The surface covered by this antibody Fv centered on a helix of its target, a TlpA family protein disulfide reductase from Bacteroidota. Charged and aromatic side chains lined the helix, while neighboring loops and strands offered nonpolar patches and exposed backbone.

Target: MSVGNWKTLAAVVLLSLTIIGYWYYRQPRFAAGDRLPDFPITLTEGRTARFSEWTGKYVLIHFWGSWCGPCRAENRELSRIYAEFRERNFDIISVGIEQTRYAWEQACQTDGLVWPHHVLELQRFEGPLAERFHVRAIPTTFLVNPEGVIMGVNLPPAQIERMLREAFKGT

Starting binder: VH: QVQLQQSGPDVVRPGVSVKISCKGSGYDFTKYSTHWVKQSHAKSLEWIGVIIPKNGETKYNQKFKGKAAITVDKSSSTAYLELARLTSEDSAIYYCASTSIYDSVMYWGQGTSVTVSS VL: DIVLTQSPATLSVTPGDSVSLSCRASQTIYDSLHWYQQKSHESPRLLIKYISVLESGIPSRFSGSGSGTDFTLSINSVETEDFGMYFCQQDNAFRLTFGAGTKLELK

A model of the two together, with the target as the first chain:
């Protein structure tokens, strides 16, 4: 193998490592099957809750931003799902990845995010929950069962709806 | 649209308590937090505390713990501020103000004057 | 608690003057800074929300600016109805706080 072929191989390896590194950077910390630890959640009304307060419920942990077009489209579907299951053992915890509170408030009103549990992180992706979950891109969602086990990550809203219907069958 | 109507002025003796009402209309009372604010002699505004009508959770300014109690009656869309063991330093105008969880803008009541007089 | 320091305490002006009122926060409050006007025997009236967003019905001679910890309310060409108290208010922390106010009065 010539010296020129070695330089080509080194370039391919470097490019591959860059691509692999970028892929790992984008992956959330938790995957389906993982049990979430207890952790603090600072809600927009100022109360610090514990995730263990949601034990016994299905929970959608929802990372989004007002500047994120796909997030905005998804929010409409989540609002419909919430309206259907709000009287069941289901909650949504929304984490806004924002630069200003004003933009967040306008988007919440426009998209109909009527559930009570919101976190606003004004540190871009460096806020406490975004860091804890290693969220580097949005939208990102985690559907969590009553035992705190992740049922799925980034599930389409239609699949979330089907899974909730199955979970609440006969109730 | 958001409208807050407070109870009328009170003149009371030192040592007694007073209860001020704040009736909300033109909005879904369960989606708005009700704040109470004290203003002495038209000077500085002091936040007393807040109540979230949906679950009744309250948070108080430490200065007013033991002095103020905030409650709600959901059926009448009315919030209350009770002030205990009144002294002349409690003489002030008390405002209720509402905010939604999405909008930090406060919508104010007309104010209730409390005068503590011997 | 987040302390809001307003200056000056009193500002004496003639109608037609342009003025600036200062509000300084003891820590960053991002865009969660709002300005209120209060005239004698009235409840506070929202002028500007989120630093610079003019509330509906407020004259365009009012404007707000600033960021982080330093904020300014500006009134271009003061009119006689503008005299009164001006308060800044923040709600970024778990507790609301108000500045002590600036009195705008006729010179």
């Amino acid at each position: 193998m010539s010296v020129g072929n070695w330089k080509t191989l080194a370039a391919v390896v470097l490019l591959s490592l860059t691509i692999i590194g970028y892929w790992y950077y984008r992956q959330p910390r938790f995957a389906a099957g993982d049990r979430l630890p207890d952790f603090p959640i600072t809600l927009t009304e100022g109360r610090t809750a514990r995730f263990s307060e949601w034990t016994g419920k299905y929970v959608l942990i929802h990372f989004w931003g007002s500047w994120c077009g796909p997030c905005r489209a998804e929010n409409r579907e989540l609002s419909r799902i919430y309206a259907e299951f709000r009287e069941r053992n289901f909650d949504i915890i929304s984490v806004g990845i924002e630069q200003t509170r004003y933009a967040w408030e306008q988007a919440c009103q426009t998209d109909g995010l009527v559930w009570p549990h919101h976190v606003l992180e004004l540190q871009r992706f460096e806020g406490p929950l975004a860091e804890r979950f290693h969220v580097r891109a949005i939208p990102t969602t985690f559907l969590v069962n009553p035992e705190g086990v992740i049922m799925g990550v980034n599930l389409p809203p239609a699949q979330i709806e089907r899974m909730l219907r199955e979970a609440f069958k006969g109730t | 649209q958001v409208q807050l109507q407070q109870s009328g002025p009170d003149v009371v003796r030192p040592g007694v308590s007073v209860k001020i009402s704040c009736k909300g209309s033109g909005y879904d009372f369960t989606k708005y937090s009700t704040h109470w604010v004290k203003q002495s002699h038209a000077k500085s505004l002091e936040w007393i505390g807040v109540i979230i009508p949906k679950n009744g959770e309250t948070k108080y300014n430490q200065k007013f713990k033991g002095k103020a109690a905030i409650t709600v009656d959901k059926s009448s869309s009315t919030a209350y501020l009770e002030l205990a063991r009144l002294t002349s330093e409690d003489s002030a105008i008390y405002y209720c103000a509402s905010t939604s969880i999405y909008d930090s803008v406060m919508y104010w009541g007309q104010g209730t004057s409390v005068t503590v007089s011997s | 608690d987040i302390v809001l320091t307003q200056s000056p305490a009193t500002l004496s002006v003639t109608p037609g003057d342009s003025v600036s009122l200062s509000c300084r926060a003891s820590q960053t409050i991002y865009d969660s800074l709002h300005w209120y006007q209060q005239k004698s025997h009235e409840s506070p009236r929202l002028l500007i929300k989120y630093i610079s967003v003019l509330e509906s019905g407020i004259p365009s001679r009012f404007s707000g600016s600033g960021s982080g910890t330093d904020f300014t309310l500006s009134i271009n060409s003061v009119e006689t109805e503008d005299f009164g108290m001006y308060f800044c208010q923040q709600d970024n922390a778990f507790r609301l706080t108000f500045g002590a106010g600036t009195k705008l009065e006729l010179k």

HC and LC mark the binder's heavy and light chains, numbered sequentially along each chain. Every structure and outcome here was computed, and none was measured in a laboratory. Each design was made from and compared with the template, the best design up to that point, initially the starting binder.

## Design 1

Mutant HC p.Tyr102Trp with LC p.Tyr50Asp; predicted target binding greatly diminished. In CDR-H3, HC Tyr102 had rested against target Trp104, Cys108 and His118. In CDR-L2, LC Tyr50 had lain across target Arg101, Tyr102 and Glu105, hydrogen-bonding to the last. The edited binder could not be placed reliably. Tryptophan's bulk or a new negative charge near target Glu105 might have been responsible.

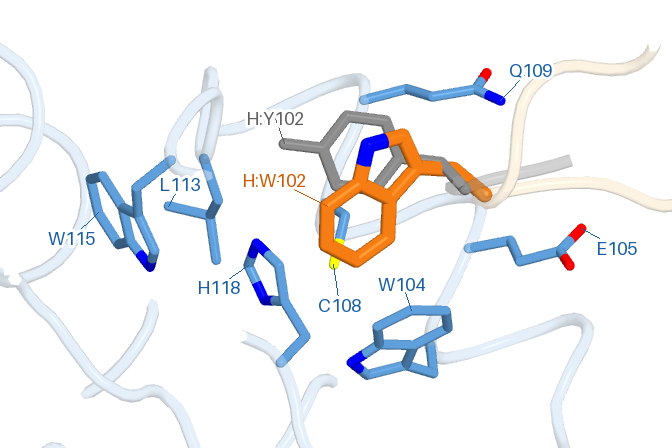
HC p.Tyr102Trp overlaid on the template pose near target Trp104, Cys108 and His118, with the old side chain gray, the new one orange and target residues blue. Dashes in these pictures mark polar contacts in a single prediction; the text goes by what most predictions agree on, which may be fewer bonds.

## Design 2

LC p.Tyr50Ile appeared to impair predicted binding severely, and no dependable binding arrangement emerged. Isoleucine is hydrophobic but has neither tyrosine's flat ring nor a hydroxyl for target Glu105, suggesting that hydrophobicity alone was insufficient here.

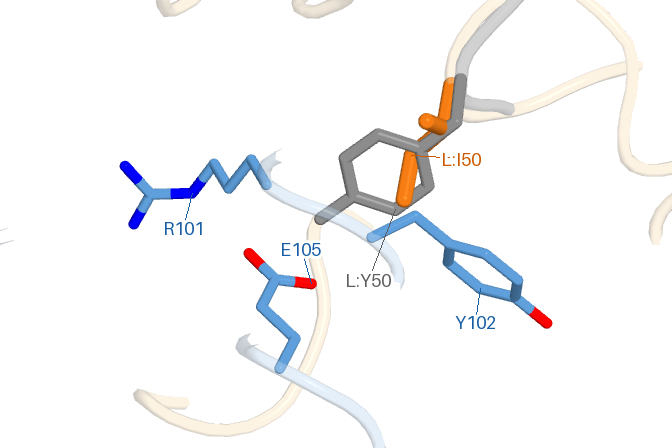
LC p.Tyr50Ile overlaid on the template pose beside target Arg101, Tyr102 and Glu105.

## Design 3

Modeled here were HC p.Asp103Glu and LC p.Tyr30Phe, which appeared to leave binding essentially unaffected. In CDR-H3, the longer acid touched target Glu105 and hydrogen-bonded to Gln109, although it still put one negative charge beside another. In CDR-L1, phenylalanine kept tyrosine's contact with target Leu122, so the hydroxyl seemed dispensable. Neither edit was kept.

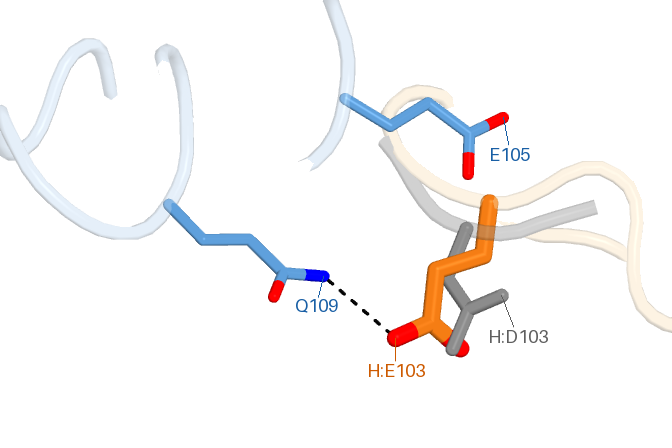
HC p.Asp103Glu with target Glu105 and Gln109.

## Design 4

Mutant LC p.Tyr30Ser with LC p.Tyr50Met; predicted binding sharply diminished. The edits removed the rings that had met target Leu122 and the helix, and the complex became uncertain. Given design 2, losing LC Tyr50 could have sufficed, though serine's share was not isolated.

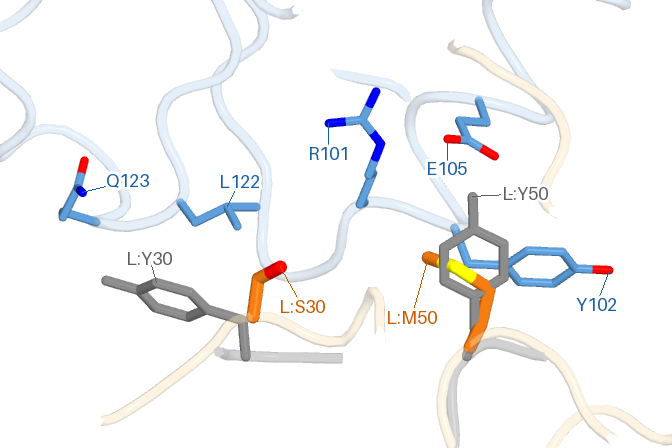
LC p.Tyr30Ser and p.Tyr50Met overlaid on the template pose near target Arg101, Tyr102, Glu105 and Leu122.

## Design 5

HC p.Glu57Asp appeared to have little effect on predicted binding. The shorter CDR-H2 side chain still touched target Arg47 but lost their salt bridge, and HC Tyr102 lost contact with target His118. The acid also no longer sat near target Glu45, so reduced repulsion may have offset those losses. The template stayed unchanged.

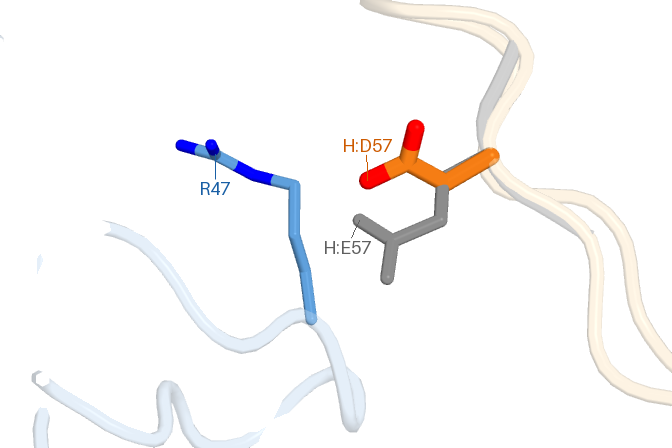
HC p.Glu57Asp beside target Arg47, with the old binder overlaid on the new pose.

## Design 6

The edit modeled in this case was HC p.Tyr102Phe, and it appeared to enhance binding. Removing the hydroxyl cost a hydrogen bond to the backbone of target Leu113, but the ring stayed against target Trp104, Cys108 and His118, and the residue's own backbone bonded to target Gln109. This largely nonpolar patch may have preferred a ring with no polar group to pull out of water. The design became the template.

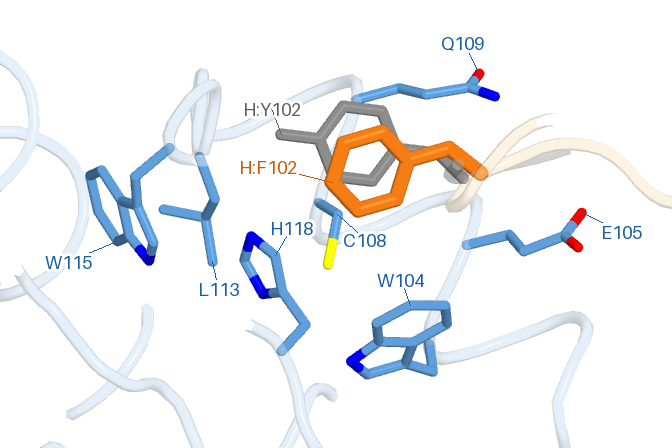
HC p.Tyr102Phe among target Trp104, Cys108, Gln109, Leu113 and His118.

## Design 7

Mutant LC p.Asp31Asn; predicted binding greatly diminished. The CDR-L1 aspartate had touched target Thr100 and hydrogen-bonded to the backbone of Arg101 and Tyr102, at the start of the helix. Exposed backbone NH groups make such a site well suited to a carboxylate. Asparagine kept the size but lost the charge and an acceptor oxygen, plausibly explaining why no convincing complex formed.

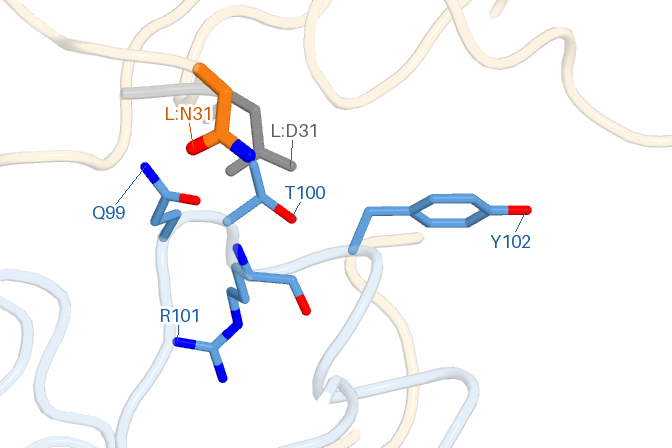
LC p.Asp31Asn overlaid on the template pose at target Thr100, Arg101 and Tyr102.

## Design 8

HC p.Asp103Arg with LC p.Phe94His appeared to improve predicted binding. Arginine only grazed target Glu105, so any benefit probably came from removing a like-charge pairing. In CDR-L3, histidine kept phenylalanine's contacts with target Thr44 and Gly46, lost Thr42, and added a hydrogen bond to the Thr44 backbone. Both edits entered the template, their contributions unseparated.

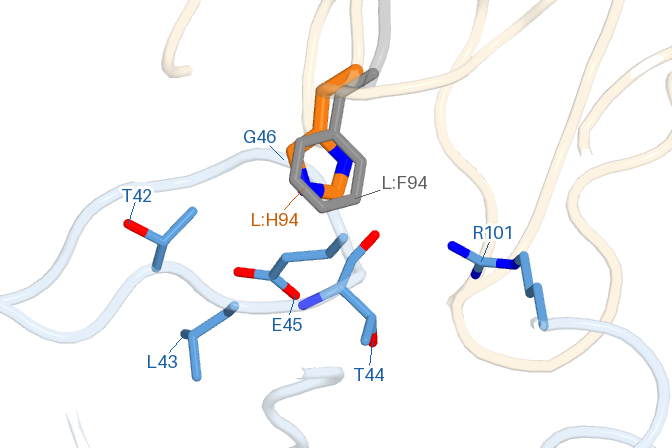
LC p.Phe94His beside target Thr42, Thr44, Glu45 and Gly46.

## Design 9

Modeled next was LC p.Tyr30Gly, which appeared to impair binding. Tyrosine had leaned on target Leu122, whereas glycine made no lasting contact. A salt bridge gained between HC Glu57 and target Arg47 did not compensate. Lost packing, perhaps with a more flexible loop, was the likely cost.

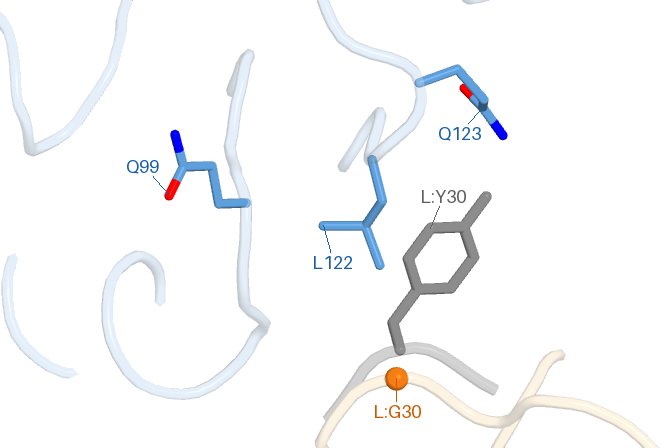
LC p.Tyr30Gly near target Gln99, Leu122 and Gln123.

## Design 10

Mutant HC p.Phe102Tyr with LC p.Val53Ala; predicted binding diminished. The restored tyrosine left target Trp104 and His118, lying against Glu105, Cys108, Gln109 and Leu113 and hydrogen-bonding to the Leu113 and Val114 backbone. HC Arg103 gained packing against target Glu105, and the CDR-L2 alanine, like valine, touched target Tyr102. The result agreed with the preference for phenylalanine in design 6, although alanine's smaller surface may also have mattered.

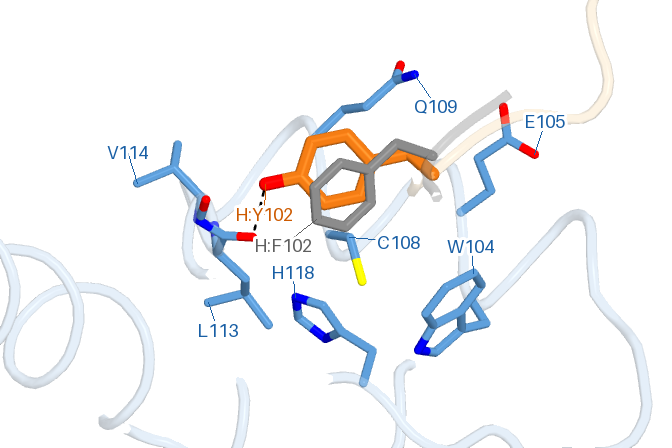
HC p.Phe102Tyr among target Trp104, Cys108, Leu113, Val114 and His118.

## Design 11

LC p.Tyr50Asp appeared to impair predicted binding severely, leaving the binder without a credible placement. This edit from design 1 was therefore damaging by itself. It removed the ring spanning target Arg101 and Tyr102, and probably replaced the hydrogen bond to target Glu105 with repulsion.

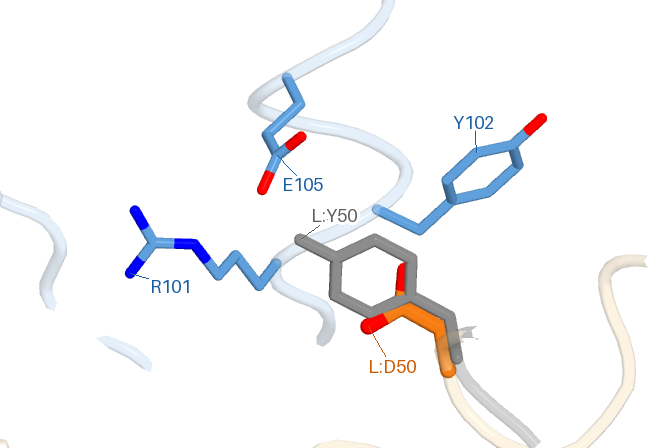
LC p.Tyr50Asp overlaid on the template pose beside target Arg101, Tyr102 and Glu105.

## Design 12

The modeled edit was HC p.Ile101Leu, and it appeared to leave binding about the same. This CDR-H3 residue kept its contact with target Pro116 and traded Glu45 for His118. Elsewhere, HC Glu57 gained a salt bridge to target Arg47, and HC Phe102 touched target Gln109. Either isomer seemed to fit, and the template retained isoleucine.

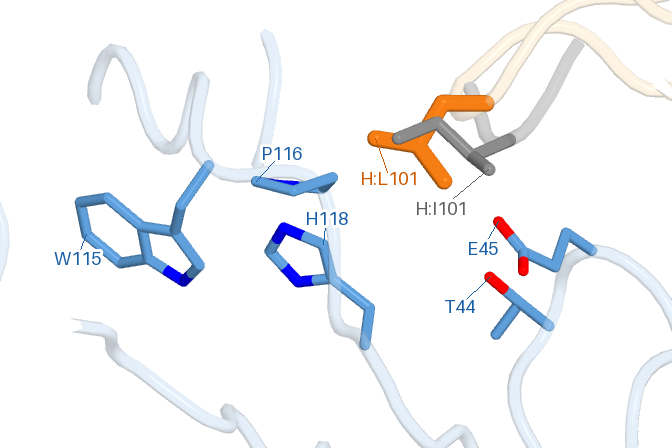
HC p.Ile101Leu with target Glu45, Pro116 and His118.

## Design 13

Mutant HC p.Asn55Lys with LC p.Asp31Asn; predicted binding sharply diminished, with no trustworthy arrangement of the complex. HC Asn55, in CDR-H2, had only brushed target Arg47. Lysine might have repelled that arginine, but design 7 suggested that disturbing the bonds from LC Asp31 to the helix backbone was enough.

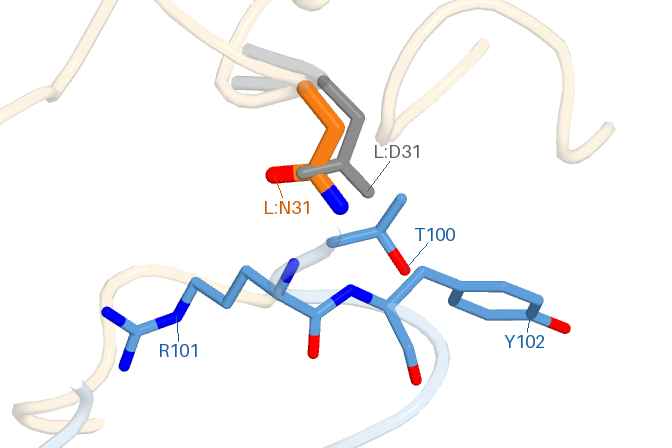
LC p.Asp31Asn overlaid on the template pose near target Thr100, Arg101 and Tyr102.

## Design 14

HC p.Lys54Ser with LC p.Tyr50Pro appeared to impair predicted binding greatly. In CDR-H2, serine removed a positive charge near target Arg47 and exchanged a hydrogen bond to target His117 for one to Glu45. Proline touched target Tyr102 but lost Arg101 and Glu105. That loss was the likelier cause, given the earlier LC Tyr50 edits, though the two changes were not separated.

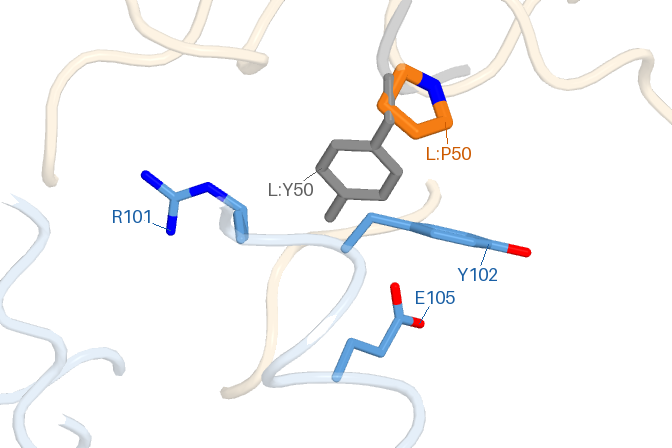
LC p.Tyr50Pro with target Arg101, Tyr102 and Glu105.

## Design 15

Modeled together were HC p.Ser104Met and LC p.Tyr30Val, which appeared to enhance binding. In CDR-H3, serine had touched target Arg101 and hydrogen-bonded to Glu105; methionine kept both partners, making the bond through its backbone. Valine preserved the contact with target Leu122, while HC Ile52 lost its contact with target Glu45. Methionine may have covered the arginine's nonpolar stem better, but the contacts did not clearly explain the gain or assign it to either edit. Both joined the template.

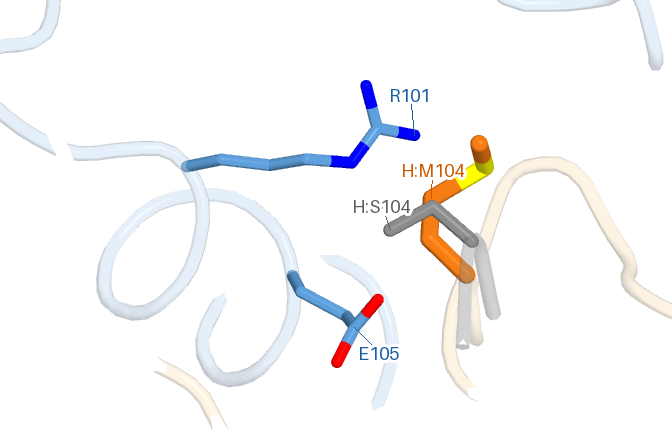
HC p.Ser104Met with target Arg101 and Glu105.

## Design 16

Mutant LC p.Tyr50Arg; predicted binding greatly diminished. Although arginine could in principle pair with target Glu105, the binder found no well-defined position. Losing the ring was again a plausible cause, perhaps compounded by repulsion from target Arg101.

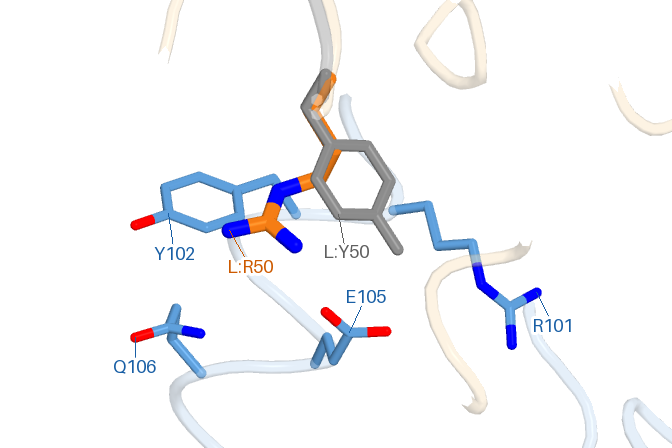
LC p.Tyr50Arg overlaid on the template pose beside target Arg101, Tyr102 and Glu105.

## Design 17

LC p.Asp31Gly with LC p.Val53Thr appeared to impair predicted binding severely, and the new contacts were too uncertain to read. Glycine removed the carboxylate that had held the start of the helix, while threonine put a hydroxyl where valine had met target Tyr102. Design 7 pointed toward the lost aspartate, without clearing threonine.

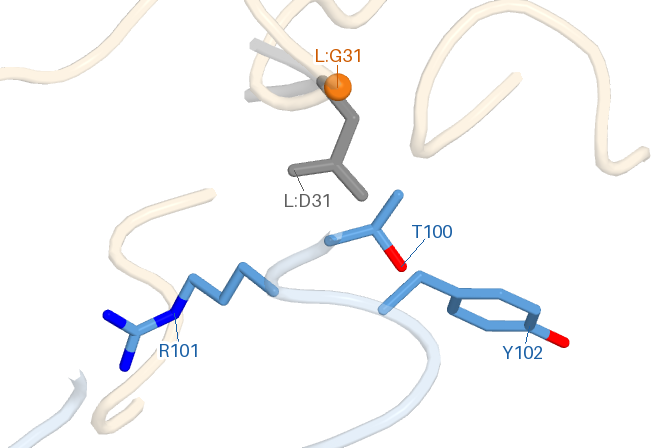
LC p.Asp31Gly overlaid on the template pose at target Thr100, Arg101 and Tyr102.

## What the predictions favored

Design 15 was the best overall, with a confidently modeled interface and predicted binding far better than the start. It carried HC p.Tyr102Phe, p.Asp103Arg and p.Ser104Met, together with LC p.Tyr30Val and p.Phe94His.

Final binder: VH: QVQLQQSGPDVVRPGVSVKISCKGSGYDFTKYSTHWVKQSHAKSLEWIGVIIPKNGETKYNQKFKGKAAITVDKSSSTAYLELARLTSEDSAIYYCASTSIFRMVMYWGQGTSVTVSS VL: DIVLTQSPATLSVTPGDSVSLSCRASQTIVDSLHWYQQKSHESPRLLIKYISVLESGIPSRFSGSGSGTDFTLSINSVETEDFGMYFCQQDNAHRLTFGAGTKLELK

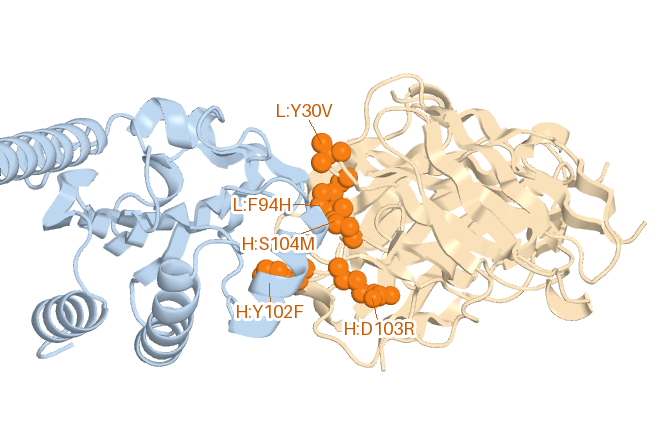
The final complex, with the target pale blue, the binder pale orange and side chains that differ from the start as orange spheres.

The predictions most strongly favored keeping LC Asp31, whose carboxylate met the backbone at the start of the target helix, and LC Tyr50, whose ring covered target Arg101 and Tyr102 while its hydroxyl reached Glu105. They also favored phenylalanine at HC 102 against target Trp104, Cys108 and His118, and a side chain with nonpolar surface at LC 30 against target Leu122.

With support only from paired edits, they favored arginine over aspartate at HC 103 near target Glu105, methionine at HC 104 against target Arg101, and histidine at LC 94 bonding to the backbone of target Thr44 and Glu45. HC 57 and HC 101 tolerated conservative swaps. The edits to avoid, by these predictions, were replacing LC Tyr50, neutralizing LC Asp31, stripping the side chain from LC 30 and returning the hydroxyl to HC 102.